# Shaping a nanobody against a bacterial DNA binding domain protein

The target is a bacterial methylated-DNA-[protein]-cysteine S-methyltransferase DNA binding domain-containing protein, or possibly one domain of it: MVSYFSNNTSLENRALQIWQVLIGFSYDRKITTYGEIADILGYKGAGTMDRQLGHILHFCSQNKLPPLSVLVVNAETGLPGDGFDSIGDLHKSREKVFNYDWFNLMPPTPEQFAQSWSVAEENDFNI

The starting binder is a nanobody of 113 residues: DVQLQASGGGSVQAGGSLRLSCVASQNISSFYSTGWYRQVPGSQRERVALISFGDIKYAGSVEGRFTISRDNAKNSIYLQMNNLKPEDSAVYYCRASSDDSYWGQGTQVTVSS

Structure prediction before any mutation:
């Protein structure tokens, strides 16, 4: 039995959907935009997509993987959205992403993305 | 290292308004989460308002009265506080988060009845 993303539209499922596009772009050493991802995936009104990308950001950070989300930029500025180039050198971060063998990594599950998001949300209450 | 400077506190009568400001020593665009917390002596800090990945959340006790905003060009985070009540009296701290969290030094808000 096959499943479709159109029937599984939670943030964590969308994070996996975007992940699949981004690891291919990493192989091609391609920087992309919010709008291009939305067009590829058929999202109506790209919005920010930042919560979905935030799942990817947190998963990568918590598992010491390169920050895959850094490949996505705002078309007007050419820069990532707020928080996606944390404290660091954008060029170095992109080189780490491009040089990582993403196709050898078993893709994260939606449940793993959701767990990583929950860990980060708990830190908002850690005083 | 990142430093946050909070300001704008003061004394006001109930029903009044104040605007808090928090200026960062580096680009706040580097933080996925920025917000305001408050603390009454002897109590835990509580979250007042948060911007996380562009999503805005408020404590229920301040919703409709307080507005958080950020201005990346000015490296600043703001809290507009309207219709203030005595129970809003506290030290207000700004916070910015990435892999690490950074706190401002606090600014006192005192609301008299």
């Amino acid at each position: 039995m096959v499943s479709y993303f159109s029937n599984n539209t939670s943030l964590e499922n969308r994070a996996l959907q975007i992940w699949q596009v981004l690891i291919g772009f990493s192989y091609d050493r391609k920087i992309t935009t919010y709008g291009e991802i939305a067009d590829i995936l058929g999202y109506k009104g790209a919005g920010t997509m930042d919560r979905q990308l935030g799942h990817i950001l947190h998963f990568c950070s918590q598992n010491k993987l390169p920050p895959l989300s850094v490949l996505v930029v705002n078309a007007e500025t050419g820069l990532p959205g707020d928080g996606f180039d944390s404290i660091g050198d954008l060029h170095k971060s992109r080189e780490k992403v491009f040089n990582y063998d993403w196709f050898n990594l078993m893709p994260p599950t939606p449940e793993q993305f959701a767990q990583s998001w929950s860990v980060a949300e708990e830190n908002d209450f850690n005083i | 290292d990142v430093q946050l400077q909070a300001s704008g506190g003061g004394s006001v009568q109930a029903g009044g308004s104040l605007r808090l400001s928090c200026v960062a020593s580096q680009n706040i665009s580097s933080f996925y989460s920025t917000g305001w917390y408050r603390q009454v002596p002897g109590s835990q800090r509580e979250r007042v308002a948060l911007i996380s990945f562009g999503d805005i959340k408020y404590a229920g006790s301040v919703e409709g009265r307080f507005t958080i905003s950020r201005d990346n060009a000015k490296n600043s985070i703001y809290l507009q506080m309207n219709n203030l009540k005595p129970e809003d009296s506290a030290v207000y701290y700004c916070r910015a988060s990435s892999d690490d969290s950074y706190w401002g030094q606090g600014t006192q808000v005192t609301v008299s009845s």

The site on the target comprises a helical stretch from D50 to S61, a loop from G81 to G88, and the acidic C-terminal segment from W117 to I127. Numbering runs sequentially along each chain and follows no antibody scheme. All structures and changes in binding here come from computation, not experiment.

## The rim of the interface

The first mutant is Y32T+Y102I. Binder Y32, in CDR1, rests against target H58, while Y102, in CDR3, has no lasting contact. The pair is predicted to diminish binding greatly. T32 only grazes target L57, H58 and G83, and binder F53 loses its packing against target R51 and L57. Threonine may be too short to replace the ring, although the two swaps cannot be judged separately.

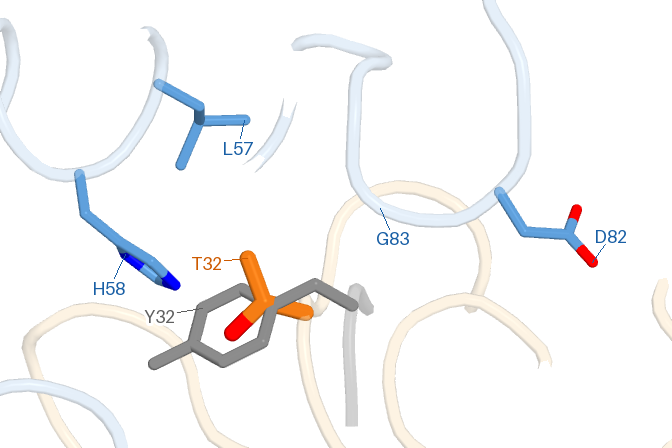
Y32T beside target L57, H58, D82 and G83, with the old side chain in gray, the new one in orange and target residues in blue. Throughout, dashed lines are the polar contacts of just the one model drawn; the description keeps to bonds found in a majority of the models.

F31L+K57L changes a CDR1 phenylalanine that brushes target D82 and G83, and a CDR2 lysine that forms a salt bridge with target E121. The result is computed to be strongly unfavorable. The binder has no reliable placement, so new contacts cannot be read; losing the ring, the charge or both could be responsible.

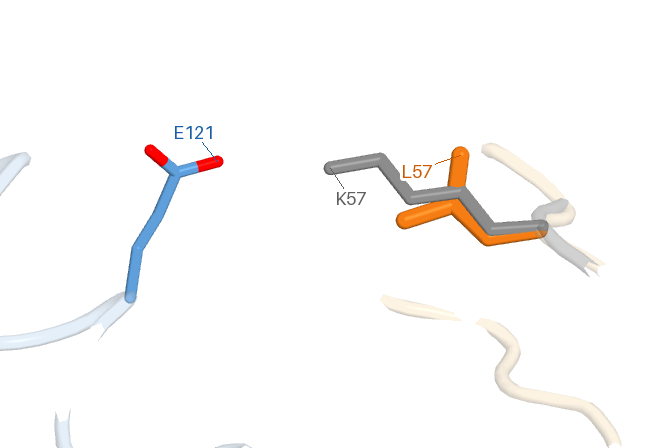
K57L laid onto the earlier design's pose, near target E121.

S98T adds a methyl group to a CDR3 serine at the edge of target S86. It is predicted to diminish binding. T98 makes no stable contact, and although binder Y32 gains target L57, binder R70 loses its salt bridge to target D82 and binder R95 its hydrogen bond to target N126. The branched side chain may nudge the loop and disturb these distant bonds.

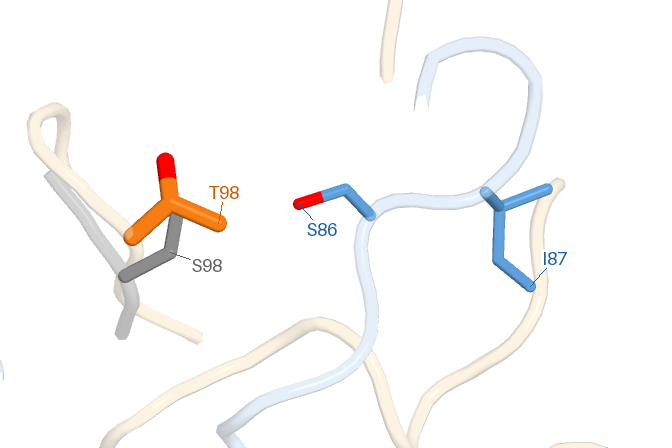
S98T with target S86 and I87.

## CDR1 and the target loop

S30A+D99S is also made from the starting design, where binder S30 lies against target S86 and binder D99 hydrogen-bonds to target S61. This mutant is predicted to boost binding and becomes the best design so far, with both swaps carried forward.

A30 nestles against target D85, S86 and I87, while S99 hardly reaches target S61. More of CDR1 engages: Q26 meets target I87, N27 hydrogen-bonds to target D85, and S29 adds a backbone bond to target F84. These gains apparently outweigh the loss of the binder's K57 salt bridge and of its F53 contacts with target D50 and R51. A small nonpolar residue may let the two loops lie closer, but neither swap can be credited alone.

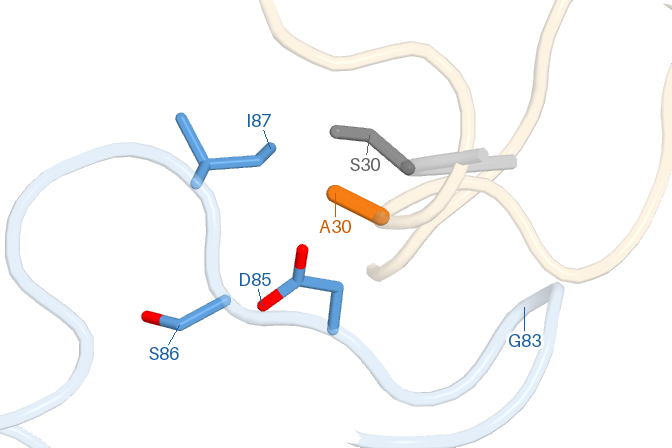
S30A with target G83, D85, S86 and I87.

In S29H+S33P, two CDR1 serines change. S29 pairs its backbone with target G83, F84 and D85 and also contacts D85 through its side chain; S33 hydrogen-bonds to target D124. The combination is computed to be highly unfavorable, and no dependable pose emerges. Histidine may be too bulky for the paired loops, while proline removes a hydroxyl and restricts the backbone.

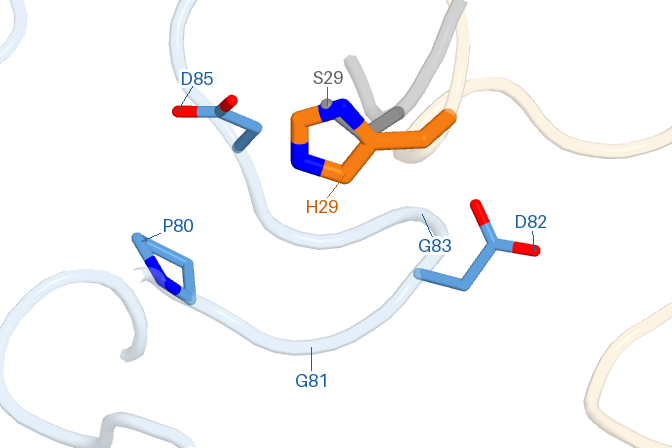
S29H laid onto the earlier design's pose, near target G81, D82, G83 and D85.

I28K+F31I replaces binder I28, which skims target D82, and binder F31, which now leans on target I87. These swaps are predicted to diminish binding sharply, leaving the arrangement of the complex uncertain. The original hydrophobic side chains may help shape CDR1, though the contacts do not establish this.

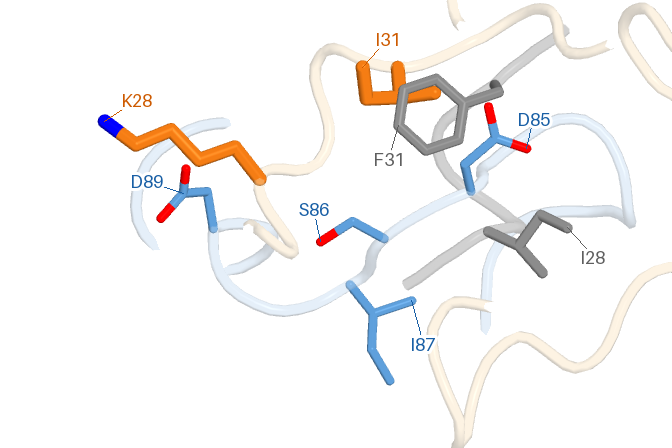
I28K+F31I with target D85, S86, I87 and D89.

## The helices and the C-terminal segment

R95Y alters the CDR3 arginine that hydrogen-bonds to the backbone of target N123, D124 and N126. The swap is computed to be very unfavorable, with no trustworthy pose. Arginine can donate hydrogen bonds to several carbonyls at once, and its positive charge suits the C-terminal end of a helix. A neutral tyrosine probably cannot fill that role.

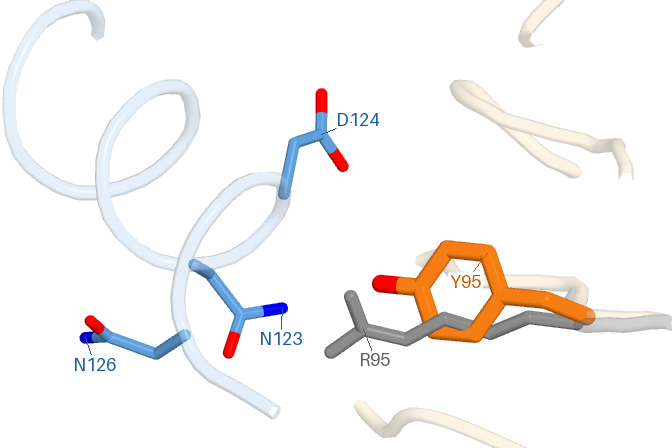
R95Y laid onto the earlier design's pose, near target N123, D124 and N126.

D55P puts proline in place of a CDR2 aspartate that makes only glancing contact with target R51. It is predicted to diminish binding greatly, and the binder finds no clear position. So light a contact hardly explains the effect; proline may distort the CDR2 turn.

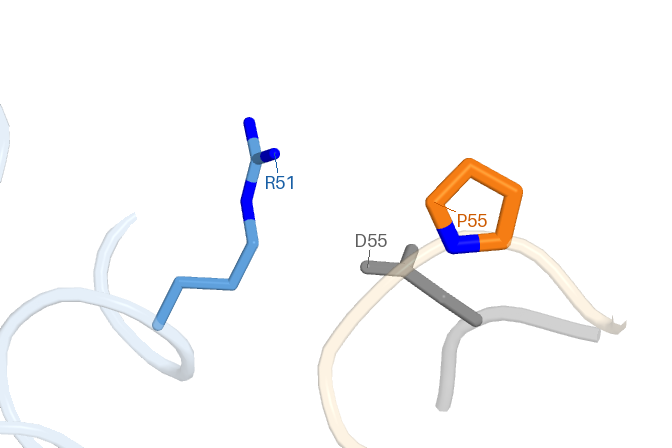
D55P laid onto the earlier design's pose, near target R51.

Y32Q+D55E lengthens that same aspartate and replaces the binder ring lying on target H58. The outcome is computed to be strongly unfavorable. Yet Q32 packs against target L57, H58 and G83 and hydrogen-bonds to H58, while binder E55 and R95 form salt bridges with target R51 and D124, respectively. Meanwhile binder Q26, N27 and S101 lose contacts with target I87, D85 and N123. New bonds at the swapped positions seem not to repay the losses elsewhere.

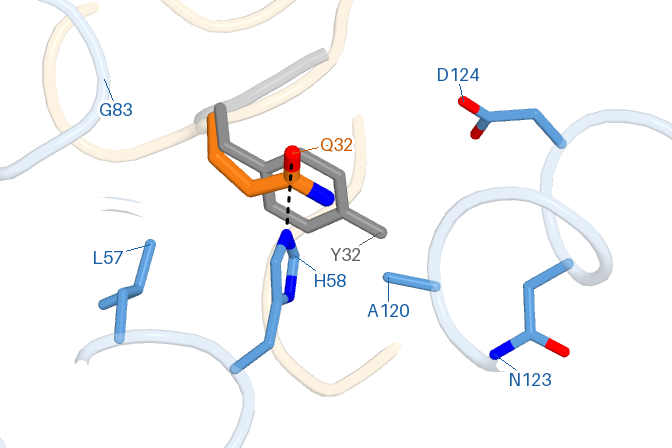
Y32Q with target L57, H58, G83, A120, N123 and D124.

S97D+S101A changes two CDR3 serines: S97 lightly touches target N123 and D124, and S101 hydrogen-bonds to target N123. The pair is predicted to diminish binding severely. The binder adopts a different pose, in which neither new residue holds a contact. Repulsion between binder D97 and target D124 is one plausible cause, and the missing S101 hydroxyl is another.

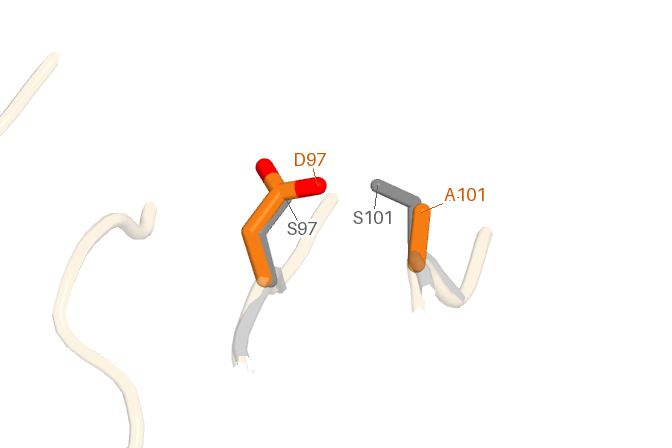
S97D+S101A with the old binder laid onto the new pose and no target residue close enough to draw.

F53H+R95N replaces the CDR2 ring that sits among target G54, H58, F84 and W117, along with the arginine that holds the target's C-terminal backbone. It is computed to be highly unfavorable, and no convincing complex forms. Histidine brings polarity to a largely nonpolar patch, and asparagine lacks arginine's reach and charge; either could matter.

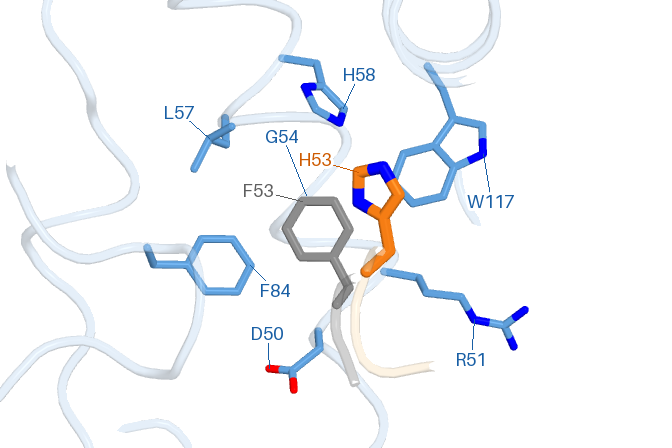
F53H laid onto the earlier design's pose, near target G54, H58, F84 and W117.

R95H changes only the binder arginine bonded to target N123, D124 and N126. This swap is predicted to diminish binding greatly, again without a reliable pose. Histidine is shorter and mostly uncharged. Together with R95Y, the result suggests that hydrogen-bonding ability is not enough here without arginine's shape and charge.

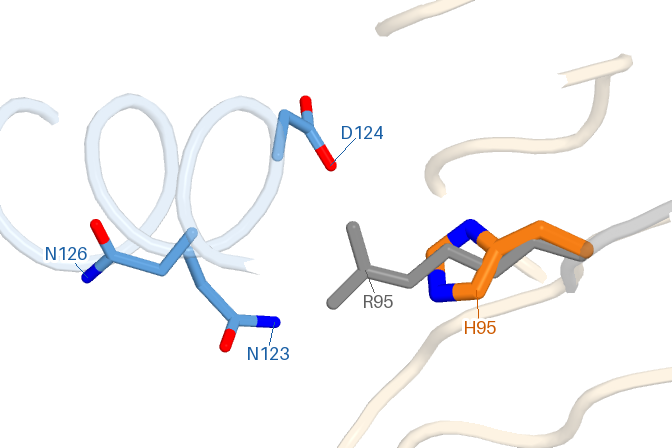
R95H laid onto the earlier design's pose, near target N123, D124 and N126.

## The patch around target H58 and W117

The best design so far still carries just S30A+D99S. Y32F removes the hydroxyl from its ring on target H58. Predicted binding is essentially unchanged, and the swap is not kept. F32 lies against target L57 and H58, while binder S101 loses its bond to target N123. In this setting, the ring appears to supply most of what tyrosine offers.

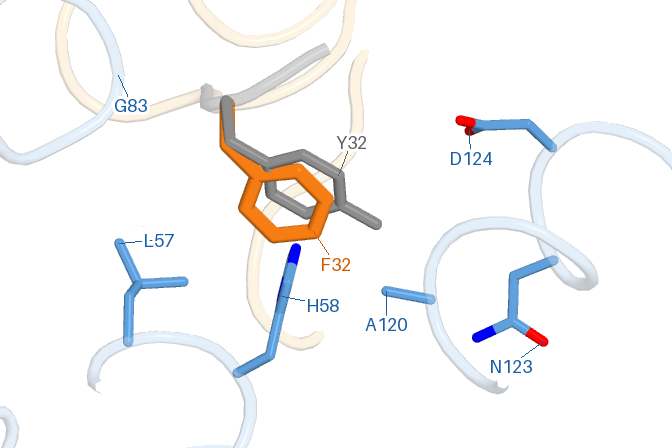
Y32F with target L57, H58, G83, A120, N123 and D124.

F53L exchanges the binder phenylalanine touching target G54, H58, F84 and W117 for a smaller, branched hydrophobic residue. The swap is computed to be favorable and joins S30A+D99S in the best design so far. L53 keeps target F84 and W117, gives up G54 and H58, and gains G83. Binder Y32 now also packs against target A120 and hydrogen-bonds to target N123. Leucine probably preserves the nonpolar contact while giving the tyrosine room to settle.

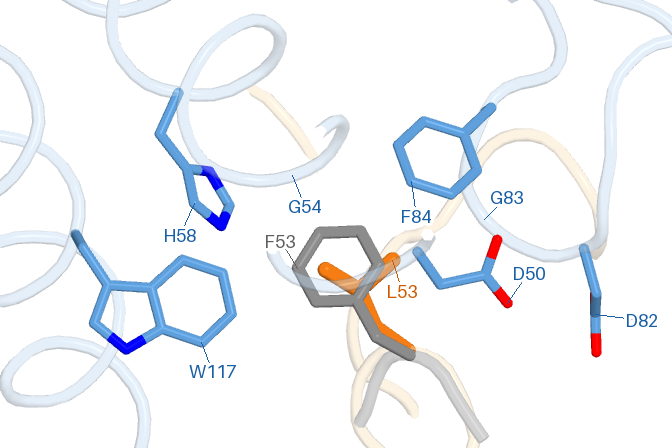
F53L with target G54, H58, G83, F84 and W117.

L53G removes the side chain that now meets target G83, F84 and W117. It is predicted to diminish binding drastically, and the binder's position becomes uncertain. Glycine likely leaves the hydrophobic patch uncovered and loosens CDR2, so the benefit of a smaller residue has a limit.

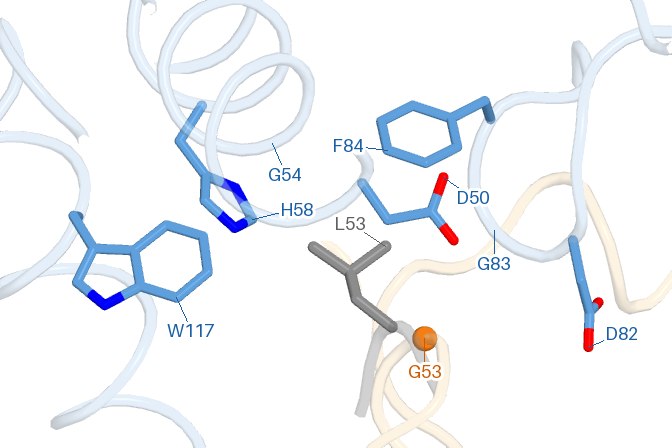
L53G laid onto the earlier design's pose, near target G83, F84 and W117.

## The CDR1 backbone and its neighbors

S29G+F31H alters the binder serine paired with target G83 through D85 and the binder ring resting on target I87. The mutant is computed to be very unfavorable and yields no well-defined pose. Glycine's flexibility and missing hydroxyl could undermine the pairing, and histidine may be a poorer partner for isoleucine.

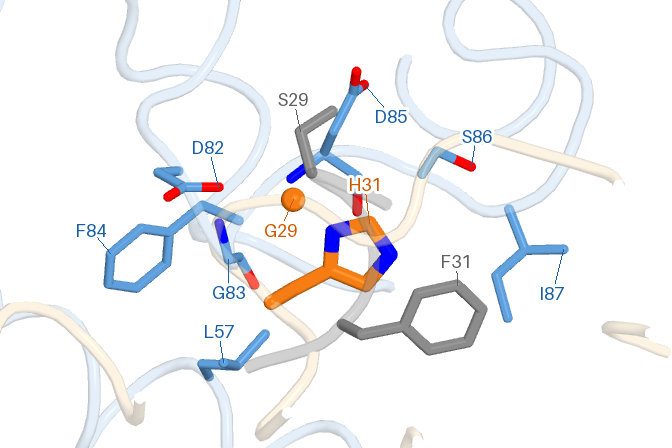
S29G+F31H laid onto the earlier design's pose, near target G83, F84, D85 and I87.

S29E changes that serine alone, replacing the hydroxyl bonded to target D85 with a longer, acidic group. It is predicted to diminish binding greatly. The pose shifts and E29 merely brushes target R51, while binder N27 loses its bonds to target D85 and S86 and binder A30 leaves target D85. Glutamate is probably too large for the paired loops, and target D82 and D85 may repel it.

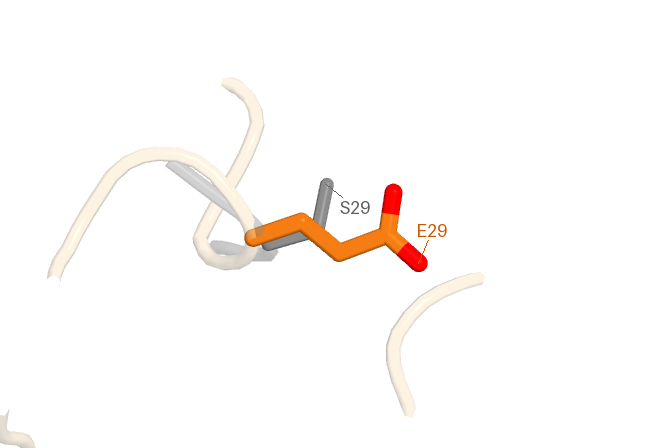
S29E with the old binder laid onto the new pose and no target residue close enough to draw.

Y32F is now made in the design carrying L53, where binder Y32 touches target H58 and A120 and hydrogen-bonds to target N123. Here it is computed to be strongly unfavorable. In a shifted pose, F32 packs against target G54, H58, G83, F84 and W117 and makes a backbone bond to G83. Binder R47, L53 and R95 also gain contacts, but binder N27 loses its bonds to target D85 and S86, and binder S29 its backbone bond to target F84.

The same swap made little predicted difference alongside binder F53. With L53, the hydroxyl has a partner in target N123 and may keep CDR1 aligned. The effect of a swap can thus depend on the design that receives it.

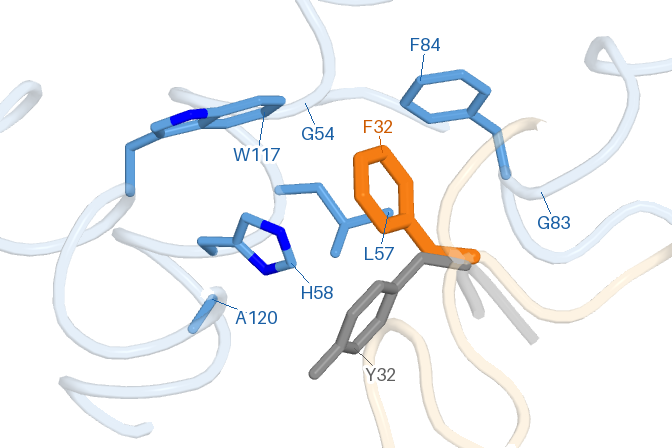
Y32F with target G54, H58, G83, F84, W117 and A120.

Y32T+R95T replaces both that tyrosine and the binder arginine bonded to the backbone of target N123, D124 and N126. The pair is predicted to diminish binding severely, with no credible pose. Short threonines probably cannot span either gap, though their separate effects are unknown.

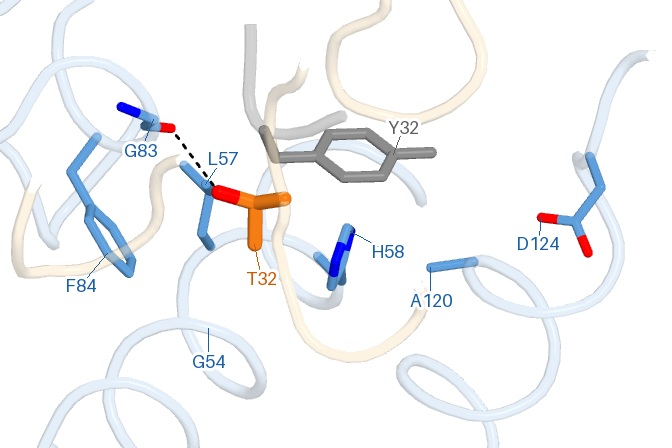
Y32T with target L57, H58, G83, F84, A120 and D124.

## The whole interface

The best design overall is S30A+F53L+D99S. Its modelled interface is confident, and together its swaps are predicted to boost binding greatly over the start.

Its sequence is: DVQLQASGGGSVQAGGSLRLSCVASQNISAFYSTGWYRQVPGSQRERVALISLGDIKYAGSVEGRFTISRDNAKNSIYLQMNNLKPEDSAVYYCRASSSDSYWGQGTQVTVSS

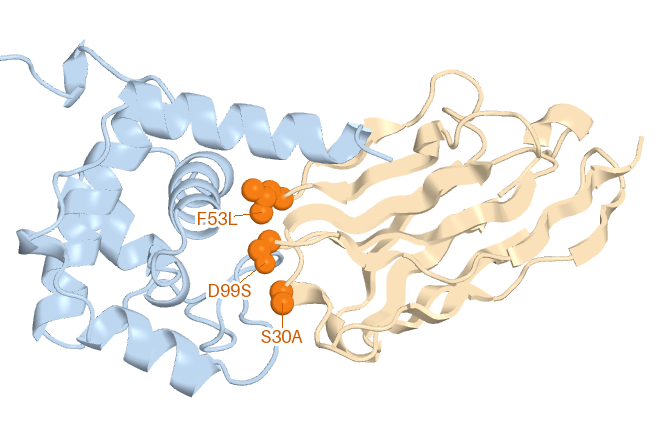
The final complex, with the target in pale blue, the binder in pale orange and the side chains changed by S30A+F53L+D99S as orange spheres.

The predictions favor a binder whose CDR1 lies closely along the target loop from G83 to I87. Binder S29 pairs with the loop's backbone, N27 adds hydrogen bonds, and a small A30 and aromatic F31 provide packing. The support for alanine comes only in combination with D99S.

Against target F84 and W117, the predictions favor a hydrophobic residue at binder position 53, with leucine ahead of phenylalanine. Alongside that leucine, they favor tyrosine at position 32, its ring on target H58 and its hydroxyl available to target N123. At the target's C-terminal backbone they favor binder R95, while framework residues Y37, R45, R47 and W103, never varied here, contact target D124, F125 and I127.

The computed results argue against a long acidic residue at binder position 29, glycine at 53, proline at 55 and replacing R95. They also discourage trading the CDR1 hydrogen bonds to the target loop for new contacts elsewhere, even salt bridges.